Student: The target is the core-binding domain of the tyrosine recombinase XerS from Lactococcus lactis subsp. cremoris: VMPPYVLEYYQSKLTIPYSLNTLYEYLKEYERFFSWLVDSGVADVDKITDVSLSVLENLTKRDLESFILYLRERPRLNTHSTRYGVSQTTINRTLSALSSLYKYLT

The starting antibody Fv, numbered sequentially along each chain, is: VH: QITLKESGPTLVKPTQTLTLTCTVSGFDVAVDFENWIRQPPGKALEWLGVIYIFDLTDYNAAFMSRLTITKDNSKNQVVLTMNNMDPVDTATYYCARDAGDDGGAYFAYWGQGTLVTVSS VL: DIQMTQSPSSLSASVGDRVTITCKASQDIDNDLAWYQQKPGKAPKLLIYDASTRATGVPDRFSGSGYGTDFTFTISSLQPEDIATYFCQQYDALPFTFGQGTKLEIK

Modelled complex:
């Protein structure tokens, strides 16, 4: 379950020629991002549903750099790879999802 | 629809700073990812860096000590600054936008490119 | 940095021929690979992404395949307008890197 403004964003995207698969992947990226906001203390709340718009408005470049670092340090799920961290494609998808959300909110 | 165009000087002396501007139409640079890529004459393309939202950047480590990419949202422009130019930096410089809503950094949109010659 | 090695460096073929170009990555890049066409004095044009997906408007004679480290680009029936240099590019890890190119000429 996501903050109300993310649900509003999602509903707005259902009306345009967007891949439903892309939109679904973006929701996964938002869940990860909002979970990090809560877990890191950047959002001083207990649940992701309680993250206010003001948290997003006040987010700094340094905060986002910390989130990207967190993503780069996560282990890959497919263990046949000797690569550490998530692929650059995953980082870019996360950033694309955030860019789309911020464009909607502003 | 979406277009990119590089502008700036075509001749630079060694040690000088290069400033190139990418002017974007049909998309808002504030929320877009813009890349700089160069091609020395007769050689492979070299990715230089990218600028994301919140002015986050990633740079090719080979250039990062002298490279800065910034946005001017009011003019819908992305600016490359590269210090301490050397004749080996002679290349055609492109700005490029990835097509990847899916996160892939494959470049569907390119500017026409601008040749920058560095000579003493 | 991930090295992208193309083969061959140049190729001469007749109209109608099947043309194959290979690209090898120095490490596993999954399917994070694109192919470009570049004509003299022009910017690259995206042909293939995700190793095998044709970009919008790209003719069916262009195709790609591969996963991991070994990738193949094919033109099923060469046309006169296909004279160009072709490059692969990986986007699995920074810095993004390009193959040195294959120059394709018509006999």

Tutor: Every structure and outcome here comes from a prediction model, and no binding has been measured.

Student: The first step is heavy V31D/G100E. Heavy Val31 lies against target Lys103 and makes a backbone hydrogen bond to target Ser99, while heavy Gly100 grazes target Ser96. What happens?

Tutor: The ranking hardly moves, so the start remains the running best. Heavy Asp31 keeps valine's contacts, and heavy Glu100 bonds to target Tyr26 through its backbone. Neither new charge forms a salt bridge, which may explain the flat result.

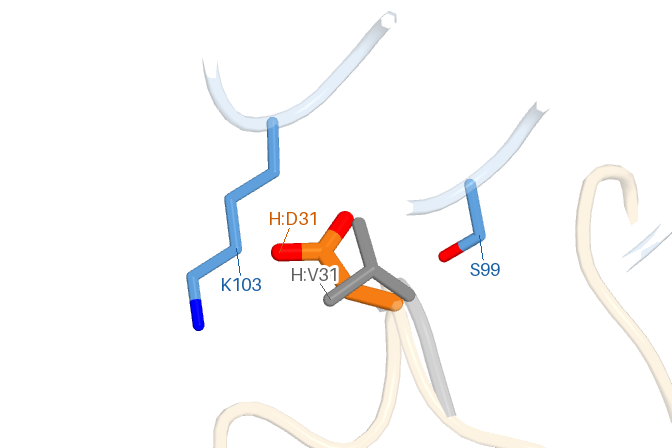
Heavy V31D beside target Ser99 and Lys103, with the old side chain gray, the new one orange and target residues blue. Throughout, dashed lines are the polar contacts of just the one model drawn; some don't hold up in repeat predictions, and the text doesn't count them.

Student: What about heavy F54R? The phenylalanine rests against target Leu59, Thr60, Leu64 and Tyr102.

Tutor: The predicted effect is neutral, and phenylalanine stays. Arginine still meets target Leu64 and Tyr102 and hydrogen-bonds to the backbone of target Glu57 and Leu59, perhaps making up for lost ring packing.

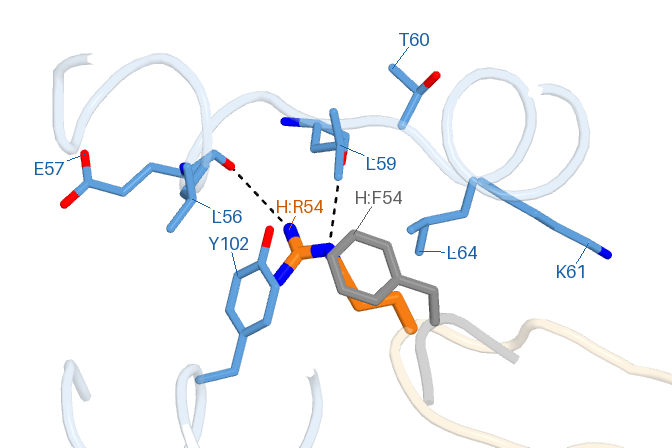
Heavy F54R among target Glu57, Leu59, Leu64 and Tyr102.

Student: Heavy Gly104 only brushes target Thr89. How does G104P fare?

Tutor: It ranks worse and is dropped. Proline makes little contact, and neighboring heavy Gly103 loses its backbone hydrogen bond to target Asn92. The rigid ring probably restricts a loop shape that glycine allows.

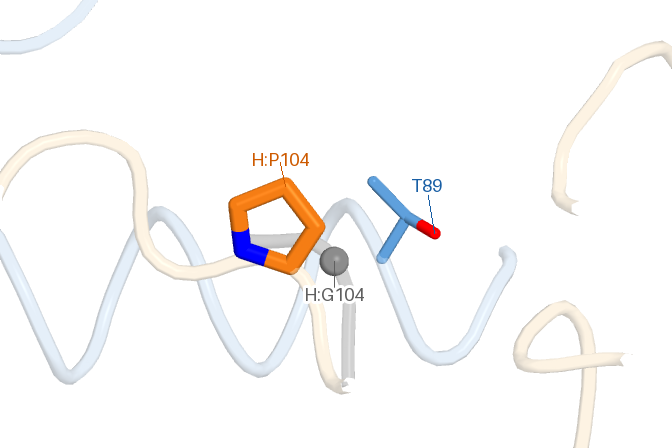
Heavy G104P near target Thr89.

Student: And light D92W/A93M? Light Asp92 has a salt bridge to target Arg83 and a backbone-to-backbone bond with target Gln88, which light Ala93 skims.

Tutor: Predicted affinity holds level, so neither is kept. Tryptophan preserves the backbone bond and swaps the salt bridge for packing against target Gly85 and Ser87, possibly an even trade. Methionine hardly engages.

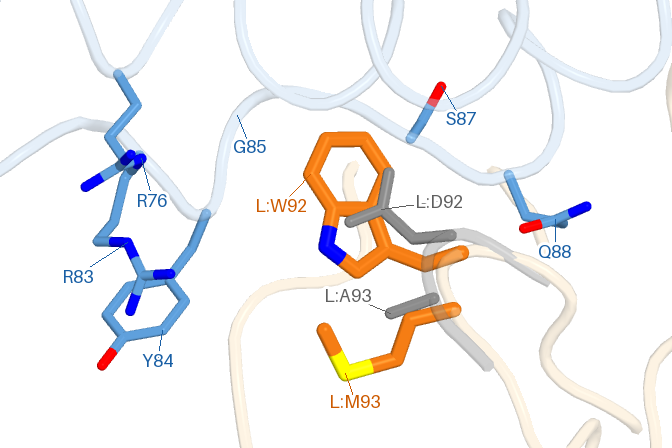
Light D92W/A93M with target Arg83, Gly85, Ser87 and Gln88.

Student: Heavy Ile53 sits against target Leu64, Leu98 and Ser99. What does I53V do?

Tutor: The modelled interface improves, giving a new running best. Valine contacts target Leu95 and Ser99, while heavy Phe54 now reaches target Leu98. Removing one carbon may let both side chains settle into this largely hydrophobic helical surface.

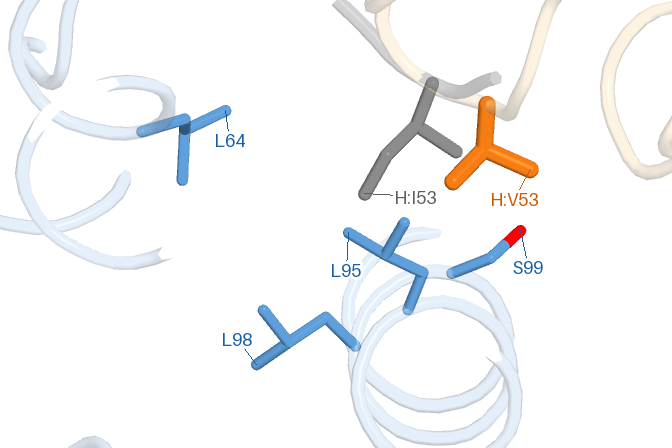
Heavy I53V amid target Leu64, Leu95, Leu98 and Ser99.

Student: How about heavy D102V? The aspartate has only faint contact with target Thr89 and Arg93.

Tutor: It is expected to hurt, so aspartate stays. Valine just grazes target Thr22, and the bond from heavy Gly103 to target Asn92 disappears. A branched, nonpolar residue may suit this loop and its polar surroundings poorly.

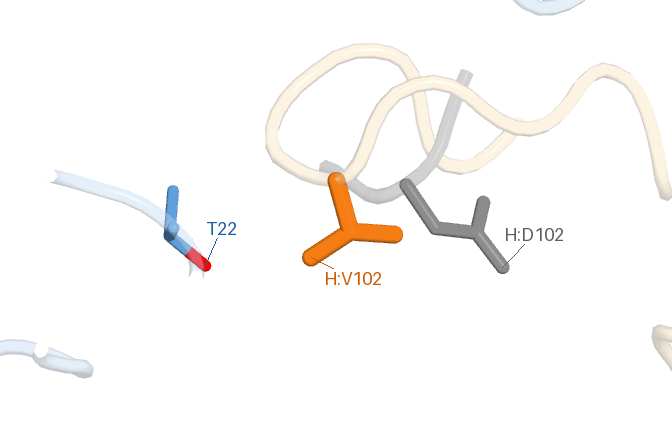
Heavy D102V near target Thr22.

Student: Next is heavy V31D/F33H. Heavy Val31 now only skims target Ser99, and heavy Phe33 leans on target Asn92 and Leu95.

Tutor: Predicted affinity rises, and both mutations carry forward. Heavy Asp31 forms a salt bridge with target Lys103. Histidine keeps the ring contacts and adds hydrogen bonds to target Ser96 and the backbone of target Asn92. Both plausibly contribute by finding polar partners, though this step cannot separate them.

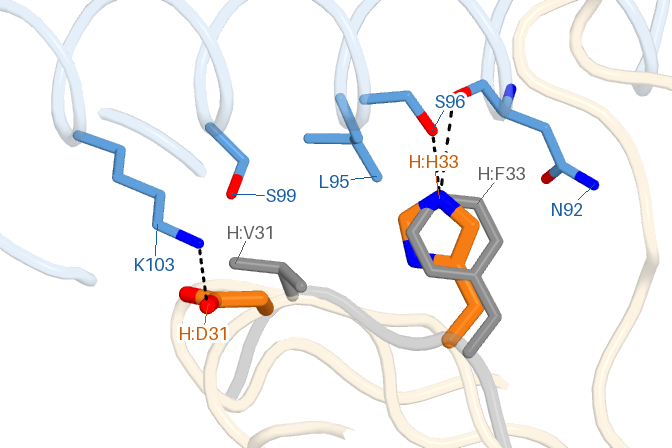
Heavy V31D/F33H with target Asn92, Leu95, Ser96 and Lys103.

Student: Heavy Asp32 has no stable contact with the target. Does D32S matter?

Tutor: It ranks slightly better and joins the running best. Serine has no stable contact either, and hydrogen bonds to target Tyr26 and Thr89 are lost elsewhere, so the contacts do not explain the gain.

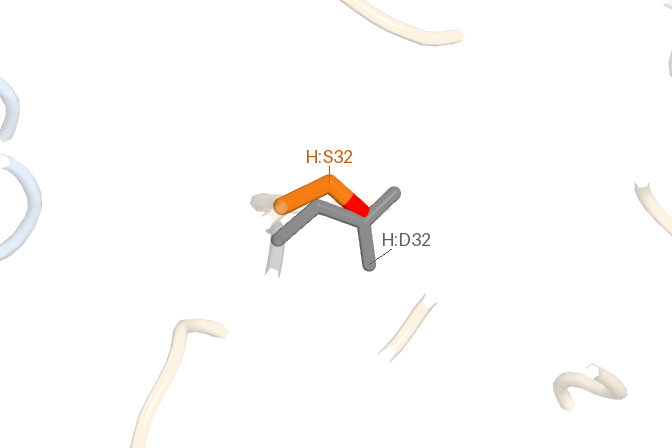
Heavy D32S, with no target residue close enough to draw.

Student: Heavy Asp58 forms a salt bridge with target Arg72. What follows from D58E?

Tutor: The predicted effect is slightly negative, and aspartate stays. Glutamate keeps the bridge, so perhaps its extra length fits less comfortably. Heavy Gly103 also loses its bond to target Asn92.

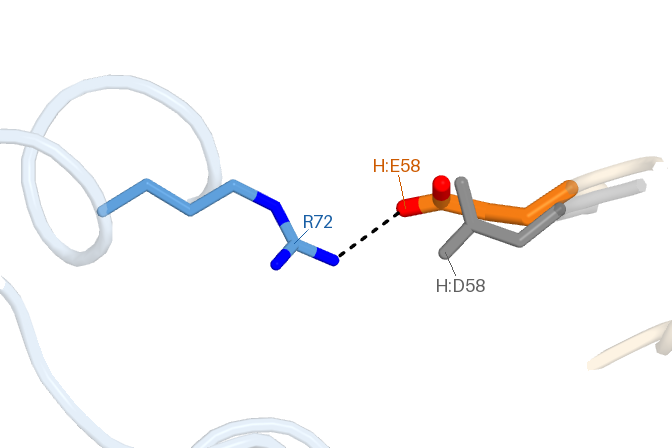
Heavy D58E beside target Arg72.

Student: What of heavy D31V with light D92E? These aspartates pair with target Lys103 and Arg83 respectively, and the light one also bonds to the backbone of target Gln88.

Tutor: The design ranks about the same, and neither is adopted. Valine gives up its salt bridge, while glutamate keeps the old contacts and adds a bridge to target Arg76. The changes might offset each other.

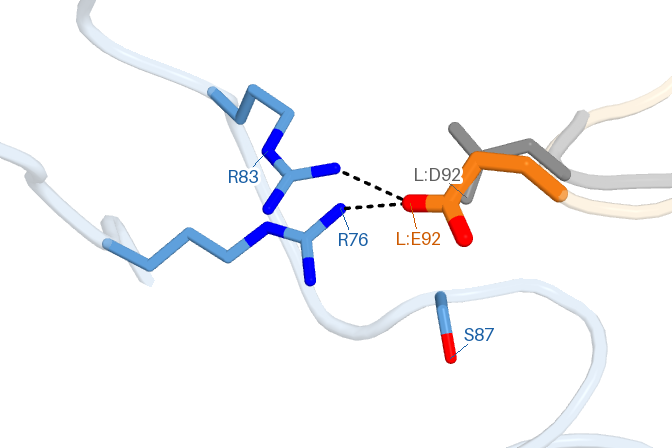
Light D92E with target Arg76, Arg83 and Ser87.

Student: Light Asp30 has no lasting target contact in the running best. How does D30E do?

Tutor: Predicted affinity is essentially unchanged, so it is left out. The longer side chain only brushes target Arg76, probably too loosely to count.

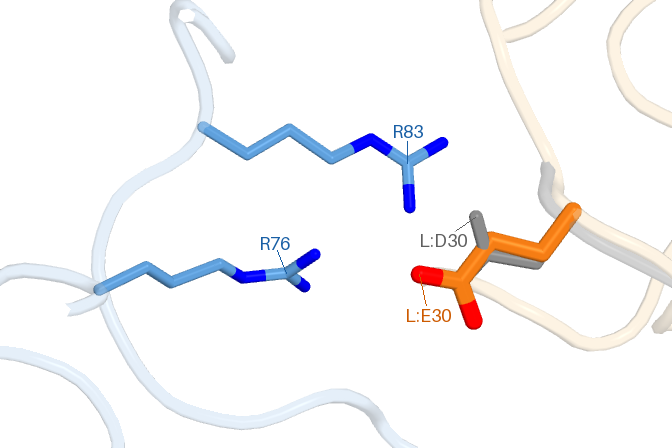
Light D30E near target Arg76 and Arg83.

Student: And heavy D31V alone, replacing the aspartate paired with target Lys103?

Tutor: Predicted affinity falls, and aspartate stays. Valine scarcely reaches target Ser99 and Lys103, and heavy Gly103 loses its bond to target Asn92. This isolates the aspartate's value, which likely comes from its salt bridge.

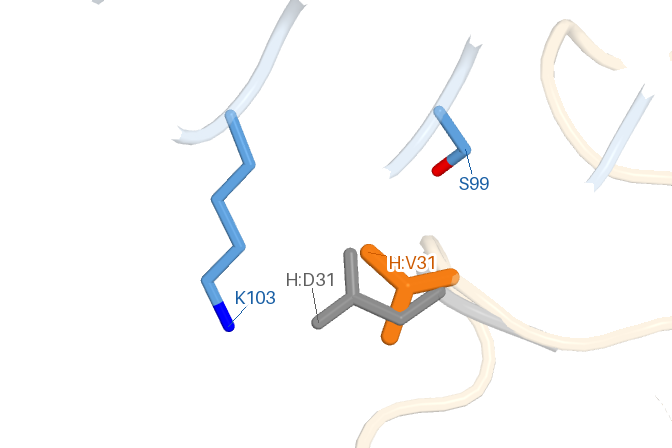
Heavy D31V beside target Ser99 and Lys103.

Student: Heavy D58Y changes the salt-bridge partner of target Arg72. What is the result?

Tutor: The modelled interface deteriorates, so it is discarded. Tyrosine makes only glancing contact with target Ile68 and Arg72, apparently too little to replace the charge pair.

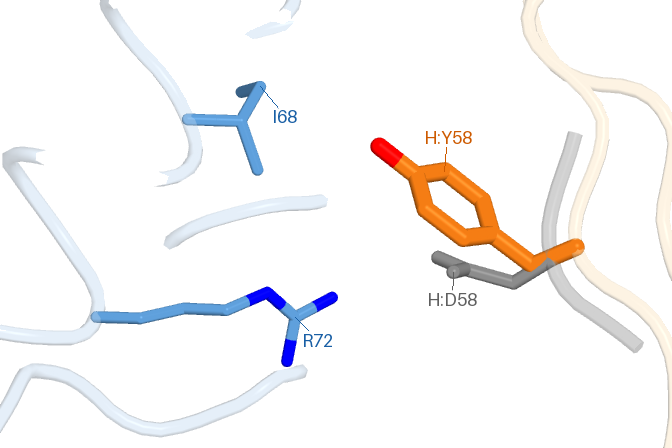
Heavy D58Y near target Ile68 and Arg72.

Student: What about heavy D31Y, again at the bridge to target Lys103?

Tutor: It ranks worse, and the running best stands. Tyrosine lies against the lysine but cannot pair with its charge, suggesting that contact alone is insufficient here.

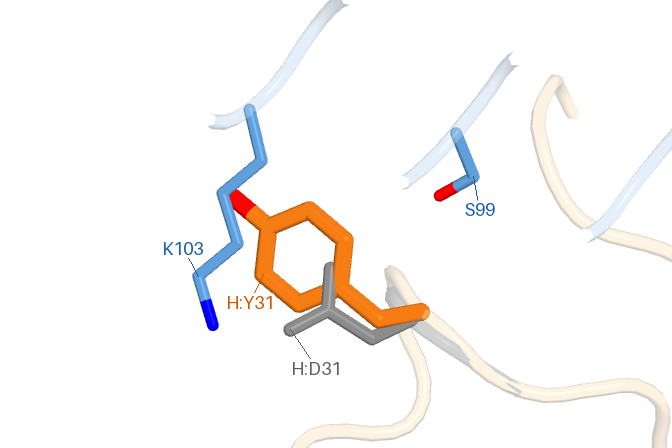
Heavy D31Y with target Ser99 and Lys103.

Student: Light Ala93 just grazes target Gln88. Does A93S change anything?

Tutor: The predicted effect is negligible, and alanine stays. Serine hydrogen-bonds to target Arg83, and light Asp30 and Asp92 gain bridges to target Arg76. These polar contacts may only repay the cost of displacing water.

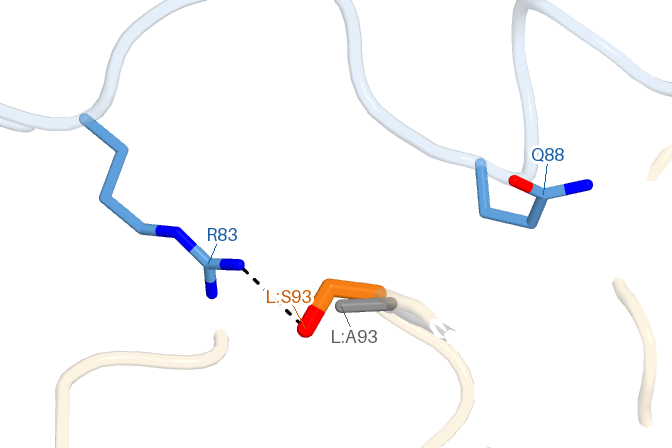
Light A93S beside target Arg83 and Gln88.

Student: How does light D92E fare alone? The aspartate holds target Arg83 and the backbone of target Gln88.

Tutor: It ranks level and is not kept. Glutamate retains the backbone bond and shifts its bridge to target Arg76, seemingly an equivalent partner. With no gain on its own, it leaves unclear why heavy D31V is tolerated alongside it, although in that pair it bridges both arginines.

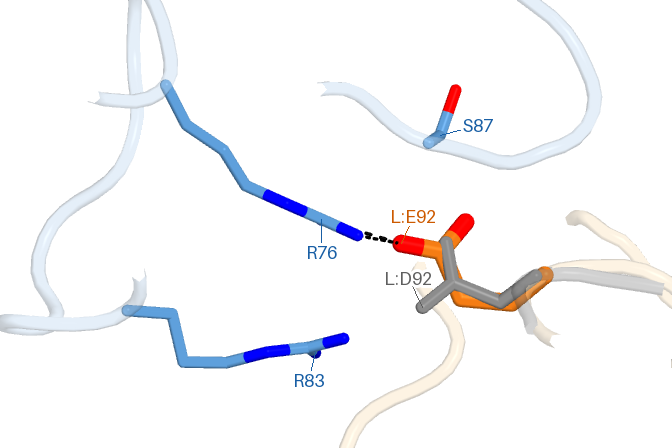
Light D92E among target Arg76, Arg83 and Ser87.

Student: Next comes heavy D31V/D102L. Heavy Asp31 pairs with target Lys103, and heavy Asp102 now makes a backbone hydrogen bond to target Arg93.

Tutor: The pair is expected to hurt and is dropped. Both interactions vanish, as does the bond from heavy Gly103 to target Asn92, and leucine merely skims target Thr22. Since heavy D31V ranks worse alone, leucine's share is uncertain.

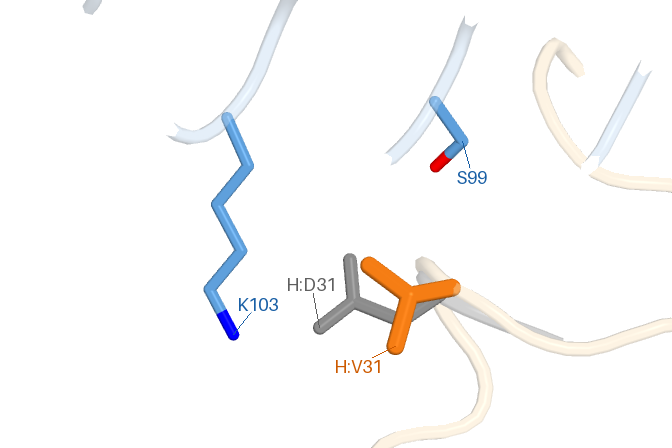
Heavy D31V near target Ser99 and Lys103.

Student: Heavy Phe54 now nestles against target Leu64, Leu98, Ser99 and Tyr102. What does F54L do?

Tutor: Predicted affinity stays about the same, and phenylalanine remains. Leucine keeps only the contacts with target Leu98 and Ser99, which suggests the full ring is dispensable.

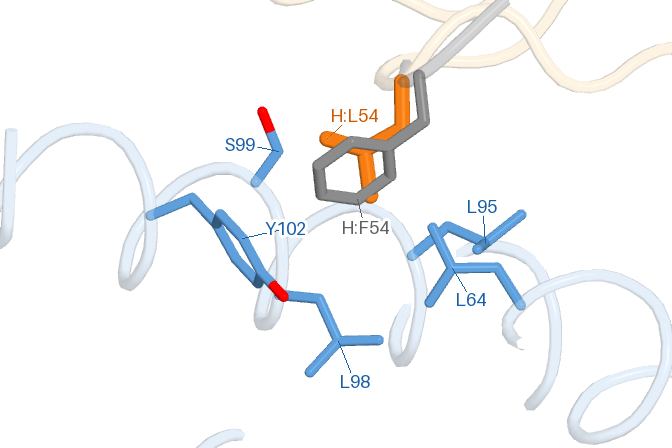
Heavy F54L amid target Leu64, Leu98, Ser99 and Tyr102.

Student: Which design is best overall?

Tutor: The one carrying heavy V31D/D32S/F33H/I53V, with the light chain unchanged. It ranks far better than the start, and its interface is predicted with confidence: VH: QITLKESGPTLVKPTQTLTLTCTVSGFDVADSHENWIRQPPGKALEWLGVIYVFDLTDYNAAFMSRLTITKDNSKNQVVLTMNNMDPVDTATYYCARDAGDDGGAYFAYWGQGTLVTVSS VL: DIQMTQSPSSLSASVGDRVTITCKASQDIDNDLAWYQQKPGKAPKLLIYDASTRATGVPDRFSGSGYGTDFTFTISSLQPEDIATYFCQQYDALPFTFGQGTKLEIK

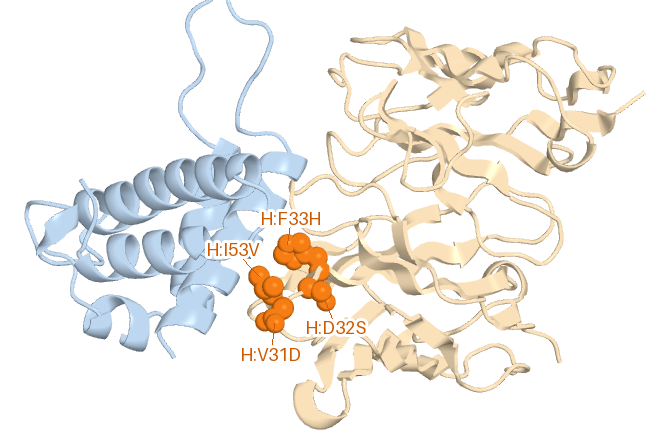
The final complex, with the target pale blue, the binder pale orange and side chains that differ from the start as orange spheres.

Student: So what does this target want from a binder?

Tutor: The predictions favor a hydrophobic patch flanked by acidic residues. Heavy Val53, Phe54 and Leu56 cover the surface around target Leu64, Leu95 and Leu98. Valine is preferred to isoleucine at heavy 53, while heavy 54 also accepts leucine or arginine. Aspartate does best of the residues tried at heavy 31 and 58, facing target Lys103 and Arg72. Heavy His33 offers a polar ring to target Asn92 and Ser96, though its benefit is never isolated, and serine is slightly favored at heavy 32.

Heavy Tyr52 and light Asp92, Leu94 and Phe96 surround target Gln88, and the mutations tried at light 30, 92 and 93 make little difference. The predictions argue against removing the charge at heavy 31 or 58, lengthening heavy 58, or placing a hydrophobic residue at heavy 102 or proline at heavy 104. They also favor preserving the backbone bond from heavy Gly103 to target Asn92: every step that loses it ranks at least slightly worse, although that does not prove it is the cause.